A tyrosine on a beta strand, with a methionine and a histidine nearby, is the landmark of this site. It belongs to the target, an HTH LytTR-type domain-containing protein from Bacillales, possibly represented here by a single domain.

Target sequence: MNLIAQHPYIKVEKKVEGLSQVVIEIDRVIYLYQDKVVTQHREFPIQIVRDFSFREIANEGGMLYLHSTRGVFAYTVKTSPEAFISAYKSHFK

Starting minibinder, 88 residues: RILTKEEFLEKVAQSLVEQADGEEEAIKDFLDNGYFEGKGFELAFYYNGKFVVVELSLEEMIELIKKYAPDDPKAKTLLKVLERRLNQ

The two are predicted to dock like this:
Amino acid sequence: MNLIAQHPYIKVEKKVEGLSQVVIEIDRVIYLYQDKVVTQHREFPIQIVRDFSFREIANEGGMLYLHSTRGVFAYTVKTSPEAFISAYKSHFK
Amino acid sequence: RILTKEEFLEKVAQSLVEQADGEEEAIKDFLDNGYFEGKGFELAFYYNGKFVVVELSLEEMIELIKKYAPDDPKAKTLLKVLERRLNQ
């Protein structure tokens, strides 16, 4: 399987530590292959992937959306995923 | 065709249950990944060919599932996770 592109995303966890709430960020990567998209807990056959889009929320960060036949999946990104999105569109139009 | 608020809310519930389908860890990951700045869960889906984003609280997600997808086996683990988080 040939890797076409990848982009870092984060998992945000909120935990209660004593009397306060702590926000923990876990680094993860979304991978684009010729035949699938892979994340920590899911694989999406490329045939069910319709598009990727980005909604900028703060500075360079925001939400990367994977549009699929099974719904839309959102990933919190801290840097612009435009290169990842462009790689998808150029390979799969 | 005129779509009612009930039809939209039913679609919201169906989309939530379908997208959150999986083992407990995958469900927790899905819920965490839709979260930005601690304001609530952002559910994104297609409705009538348009990309729609709705923001839902834990209470709203539970209410929608119980009202519109109460017997869906895909919702069972999701409800457990949601109710556990609500009671924390």

Every structure and outcome below is a computer prediction, and none is a laboratory measurement. Substitutions are always in the binder, and each variant is compared with the parent, the best design so far. The first parent has no reliable placement on the target, so its contacts are unknown.

## Variant 1

Q: Is Tyr46→Glu, in the binder's first strand, going to make binding worse?

A: No, predicted binding is about equal, and the parent stays. Glu46 grazes target Val72, apparently too lightly to help.

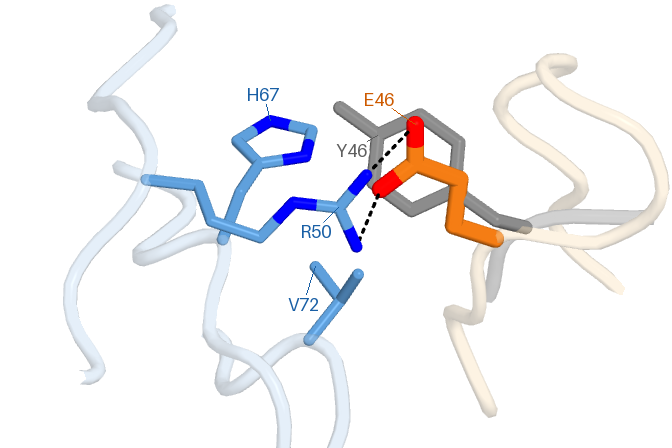
Tyr46→Glu, with the old side chain gray, the new one orange, and target Arg50, His67 and Val72 blue. In every panel, a dashed line is a polar contact in that particular model; the text goes by what most predictions agree on, which may be fewer bonds.

## Variant 2

Q: Ala20→Tyr + Glu25→Leu + Phe30→Val, across the first two helices: good or bad for binding?

A: Bad; predicted binding drops. The placement remains uncertain, and no single substitution can be blamed.

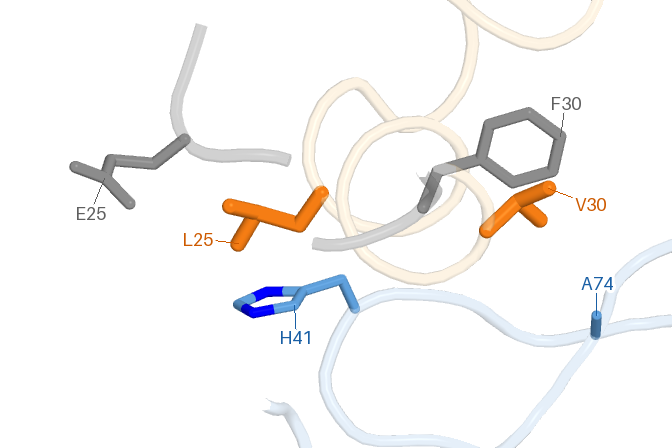
Glu25→Leu + Phe30→Val, with target His41 and Ala74.

## Variant 3

Q: Could Gly38→Tyr, in a loop, give the binder a tighter hold?

A: No, the modelled hold is looser. No dependable contacts explain it, though the loop may need glycine's flexibility.

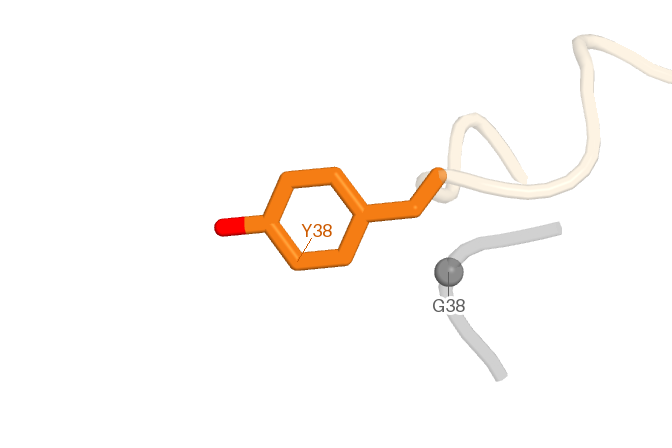
A close-up of Gly38→Tyr.

## Variant 4

Q: Does Asp29→Val, in the second helix, make the binder stick better?

A: No, it is predicted to bind worse. Valine removes a charge and suits helices poorly, but without a settled complex either explanation is a guess.

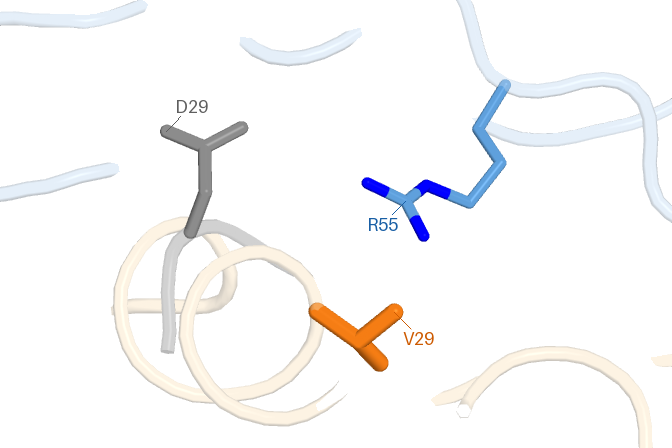
Asp29→Val, with target Arg55.

## Variant 5

Q: How does Ala26→Gly, also in the second helix, affect recognition of the target?

A: Computed recognition looks essentially the same. Removing the methyl group leaves the placement unresolved, and the starting design remains the parent.

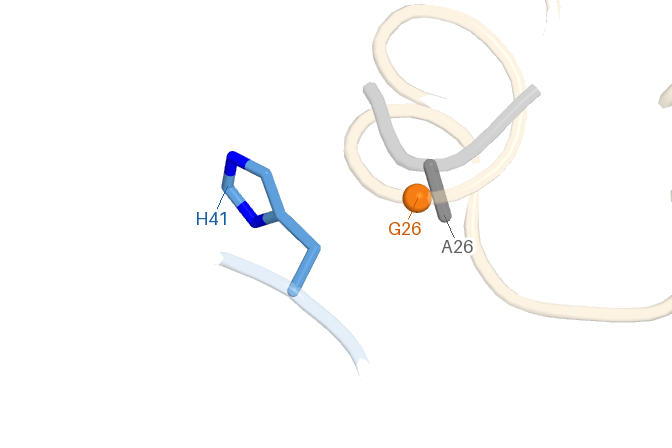
Ala26→Gly, with target His41.

## Variant 6

Q: Is Ala26→Leu, at the same position, going to make binding worse?

A: No, better binding is predicted. The binder now settles on the target, with Leu26 against target His41. The longer side chain probably reaches a surface that alanine and glycine cannot. This variant becomes the parent.

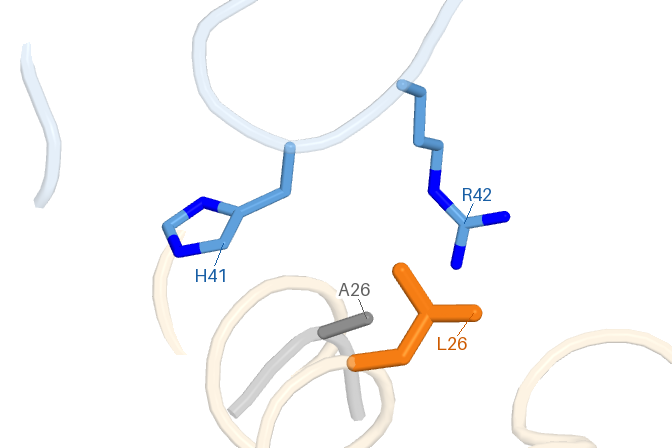
Ala26→Leu, with target His41 and Arg42.

## Variant 7

Q: Glu23→Lys, at a loop position with no lasting target contact: good or bad for binding?

A: Bad; expected binding drops, and the placement becomes uncertain. Direct contacts do not explain this, though added positive charge may suit this lysine- and arginine-rich site poorly.

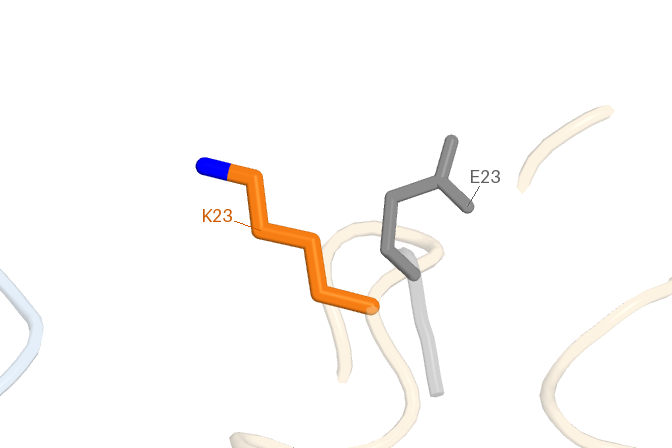
A close-up of Glu23→Lys.

## Variant 8

Q: Could Phe45→Val tighten the hold? This first-strand phenylalanine only brushes target Val72.

A: No, the predicted hold is far looser, and the complex loses definition. So faint a contact hardly explains that; the ring may instead support the binder's own fold.

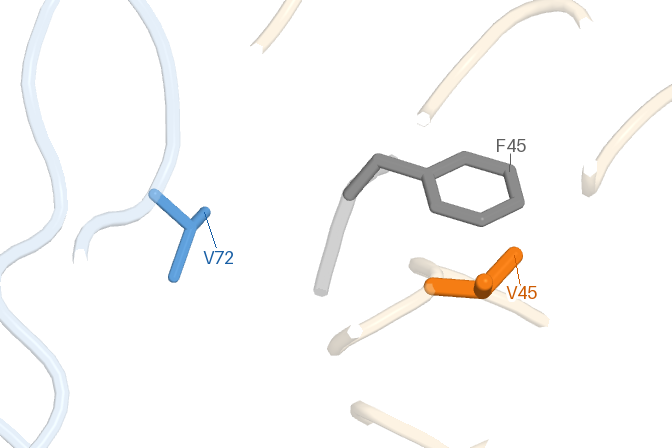
Phe45→Val, with target Val72.

## Variant 9

Q: Does Glu42→Lys + Tyr46→Leu + Val53→Leu, in the strands, make the binder stick better? Glu42 forms a salt bridge with target Arg55, touches target Met63 and hydrogen-bonds to target Tyr65. Tyr46 hydrogen-bonds to target His67 and rests on target Val72, while Val53 skims target Arg55 and Tyr65.

A: No, predicted binding is far worse, with no reliable placement. Lysine may repel the arginine, and leucine cannot supply tyrosine's hydrogen bond, but the effects cannot be separated.

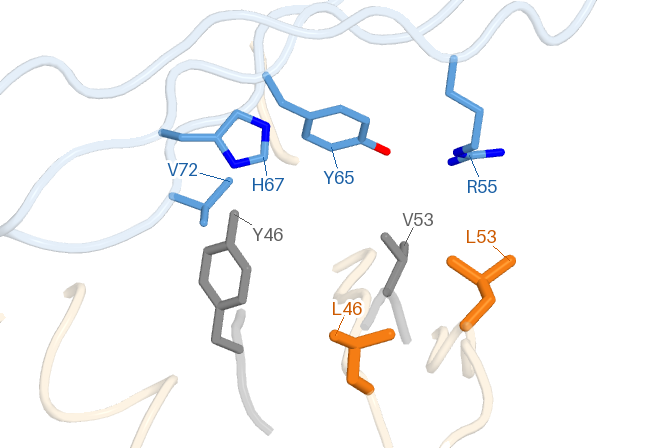
Tyr46→Leu + Val53→Leu, with target Arg55, Tyr65, His67 and Val72.

## Variant 10

Q: How does Asp29→Val affect recognition now that the binder carries Leu26? In this parent, Asp29 lies against target His41 and hydrogen-bonds to it.

A: Modelled recognition suffers greatly, and the binder has no clear position. Valine's side chain cannot make that bond. Its loss in both backgrounds suggests that this position needs aspartate's polar group.

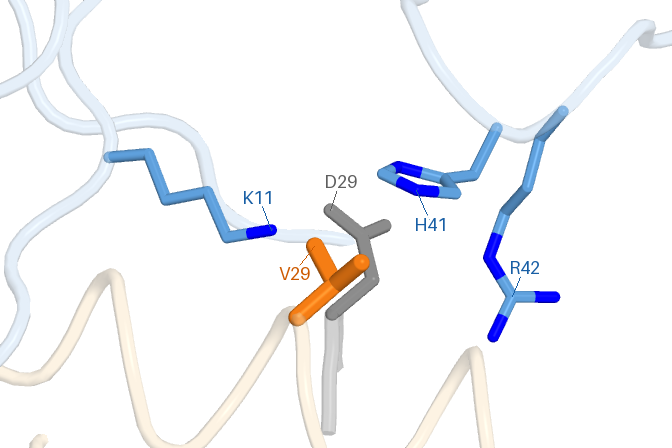
Asp29→Val, with target Lys11, His41 and Arg42.

## Variant 11

Q: Is Lys39→Phe going to make binding worse? This loop lysine lightly touches target Lys14 and Ile57.

A: Yes, worse binding is predicted, and the placement is unresolved. A rigid ring may fit this edge less easily than a flexible chain.

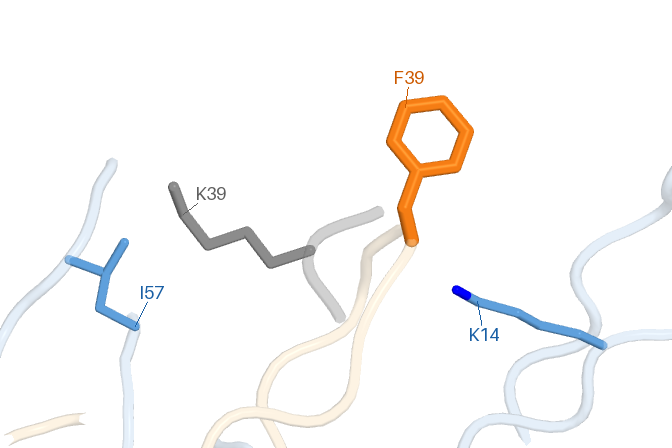
Lys39→Phe, with target Lys14 and Ile57.

## Variant 12

Q: Asp29→Gly + Tyr35→His + Glu37→Leu: good or bad for binding? Asp29 bonds to target His41. In the loop, Tyr35 lies against target Val12 and Lys14 and has a backbone hydrogen bond with target Thr76, while Glu37 grazes target Lys78.

A: Bad; computed binding drops sharply, leaving no dependable complex. Losing Asp29 or shrinking Tyr35 could each be costly, but none of the substitutions is isolated here.

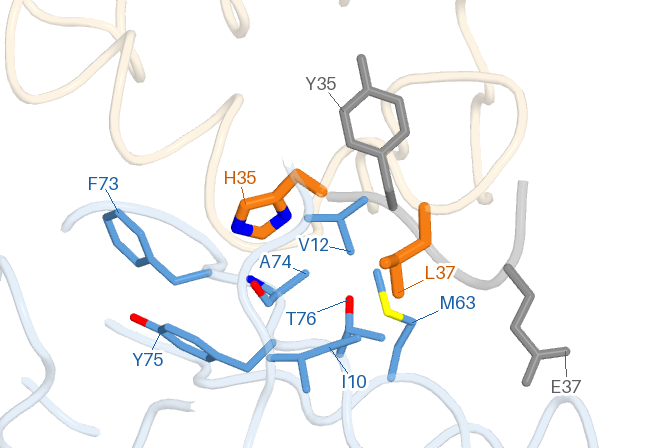
Tyr35→His + Glu37→Leu, with target residues including Ile10, Val12 and Thr76.

## Variant 13

Q: Could Asp32→Glu, in the second helix, tighten the hold? Asp32 nestles against target Lys11 and Val12, making a salt bridge to the first and a backbone-to-backbone hydrogen bond with the second. The like-charged target Glu13 is close by.

A: No, the expected hold is looser and the placement doubtful. The charge is unchanged, so the extra length probably spoils a close fit or brings the acid nearer target Glu13.

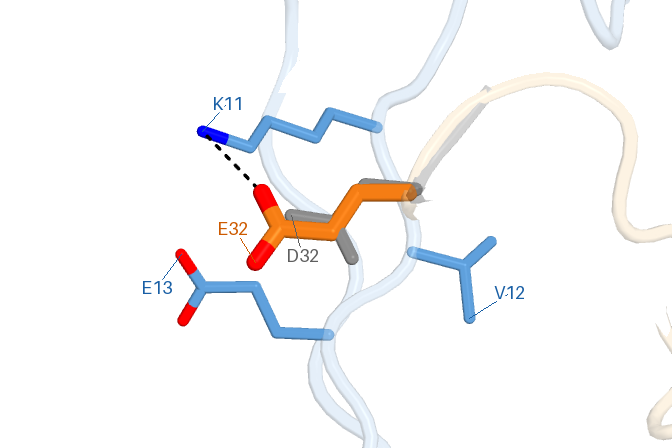
Asp32→Glu, with target Lys11, Val12 and Glu13.

## Variant 14

Q: Does Glu42→Gln + Leu43→Phe + Lys74→Arg make the binder stick better? Glu42 pairs with target Arg55 and contacts target Met63 and Tyr65. Neither Leu43, in the first strand, nor Lys74, in the fourth helix, consistently touches the target.

A: Yes, predicted binding improves greatly, and all three substitutions enter the parent. Gln42 hydrogen-bonds to target Arg55 and still touches target Met63. Binder Phe36, Lys39 and Val53 gain contacts with target Ala58, Ile57 and Arg55, respectively. The close approach of like charges between binder Asp32 and target Glu13 disappears, as does binder Ala44's contact with target Val72.

The interface seems to reseat itself. Glutamine could be responsible, or the other substitutions could act through the binder's fold.

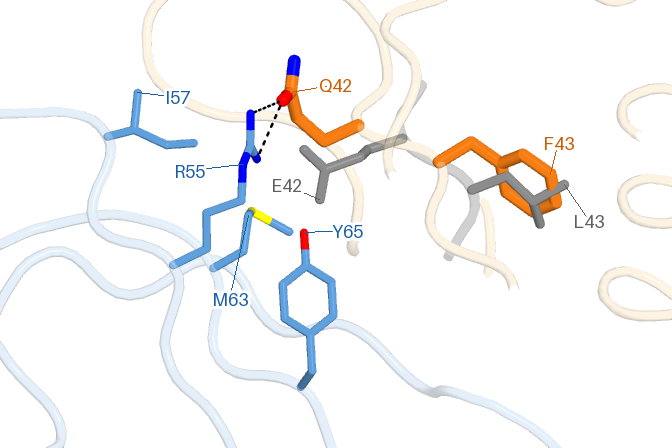
Glu42→Gln + Leu43→Phe, with target Arg55, Ile57, Met63 and Tyr65.

## Variant 15

Q: How does Glu37→Pro affect recognition? In the current parent, this loop glutamate just brushes target Asn59.

A: Predicted recognition improves, and this becomes the parent. Pro37 sits against target Ile10, and binder Asp32 now touches target Glu13. Binder Asn33 and Arg85 gain backbone hydrogen bonds with target Thr76 and Val16, respectively. Proline probably stiffens the loop while offering the isoleucine a nonpolar partner.

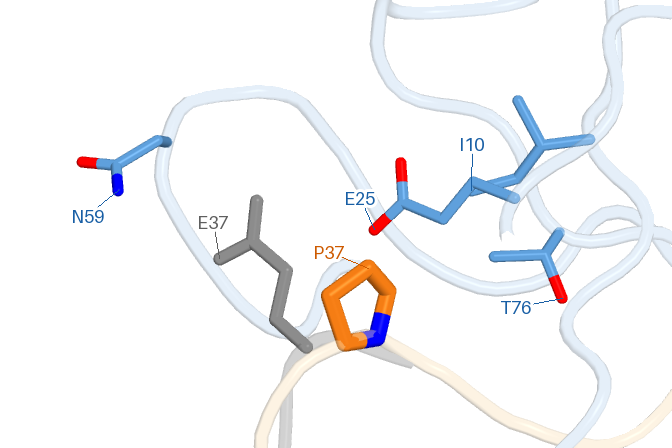
Glu37→Pro, with target Ile10, Glu25, Asn59 and Thr76.

## Variant 16

Q: Is Leu26→Ile going to make binding worse? Leu26 now makes only glancing contact with target His41 and Arg42.

A: Yes, far worse in the prediction. Ile26 grazes only target Arg42, and binder Arg85 loses its backbone bond with target Val16. The local change seems too small to explain this; isoleucine's branch next to the backbone may disturb the helix and shift the binder.

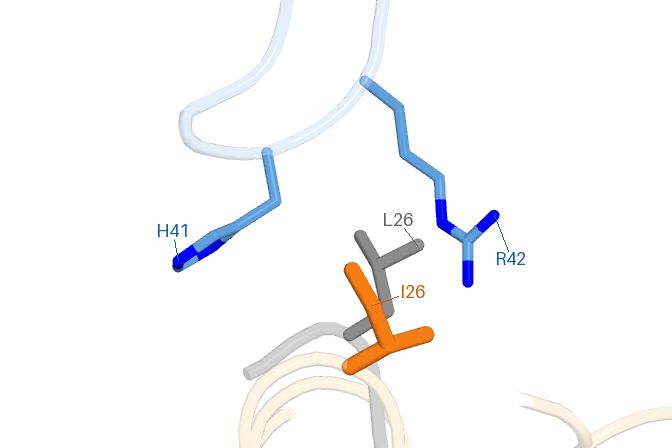
Leu26→Ile, with target His41 and Arg42.

## Variant 17

Q: Asp32→Gly: good or bad for binding? Asp32 now lies along target Lys11, Val12 and Glu13, with its backbone bonded to that of the valine.

A: Bad; modelled binding drops. Gly32 keeps only the backbone bond. Binder Asp29 loses its salt bridges to target Lys11 and Arg42, and binder Tyr35 leaves target Lys14. New contacts from binder Asn33 to target Tyr9 and Thr76, and from binder Phe36 to target Met63, do not compensate. Since glutamate also falls short, aspartate's size appears to matter.

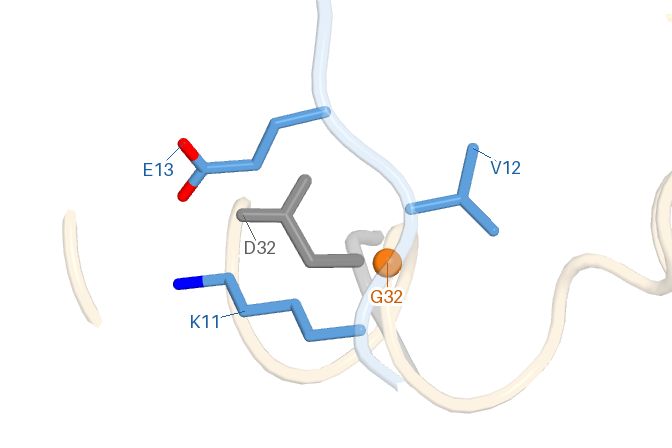
Asp32→Gly, with target Lys11, Val12 and Glu13.

## What the target wants

The best design is variant 15, carrying Ala26→Leu + Glu37→Pro + Glu42→Gln + Leu43→Phe + Lys74→Arg. It has a confidently modelled interface and is predicted to bind far better than the start.

Final sequence: RILTKEEFLEKVAQSLVEQADGEEELIKDFLDNGYFPGKGFQFAFYYNGKFVVVELSLEEMIELIKKYAPDDPRAKTLLKVLERRLNQ

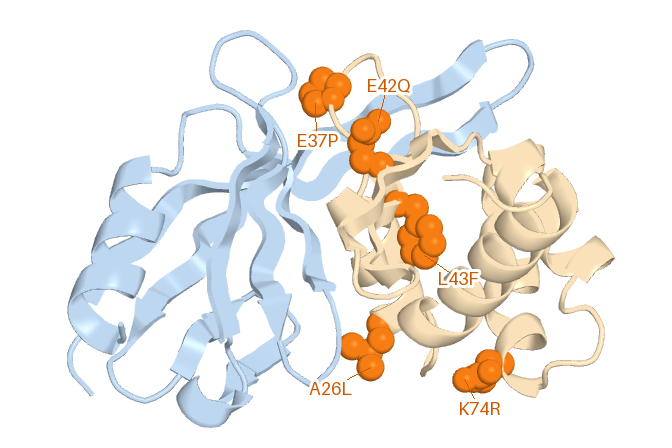
The final complex, with the target pale blue, the binder pale orange and the side chains that differ from the start as orange spheres.

In the binder's second helix, the predictions favor short acidic side chains: Asp29 pairs with target Lys11 and Arg42, while Asp32 fits along the target strand at Val12. They also favor leucine at position 26, despite its light contact.

In the following loop, they favor rings against largely nonpolar surfaces. Binder Tyr35 meets target Val12 and Lys14, binder Phe36 covers the patch around target Ile57 and Ala58, and binder Pro37 meets target Ile10. Backbone hydrogen bonds, from binder Asn33 and Tyr35 to target Thr76 and from binder Arg85 to target Val16, add further anchors.

On the binder's strands, the favored arrangement places a hydrogen-bond acceptor at position 42, facing target Arg55, and a salt bridge is not required. Aromatic binder residues Tyr46 and Phe51 meet target His67 and Val72, with the phenylalanine also reaching the target's landmark Tyr65.

The predictions argue against isoleucine at binder position 26, valine at 29 or 45, a longer or shorter side chain at 32, and aromatic rings at 38 or 39. Lysine is disfavored at 23 and possibly at 42, where it appears only alongside other substitutions.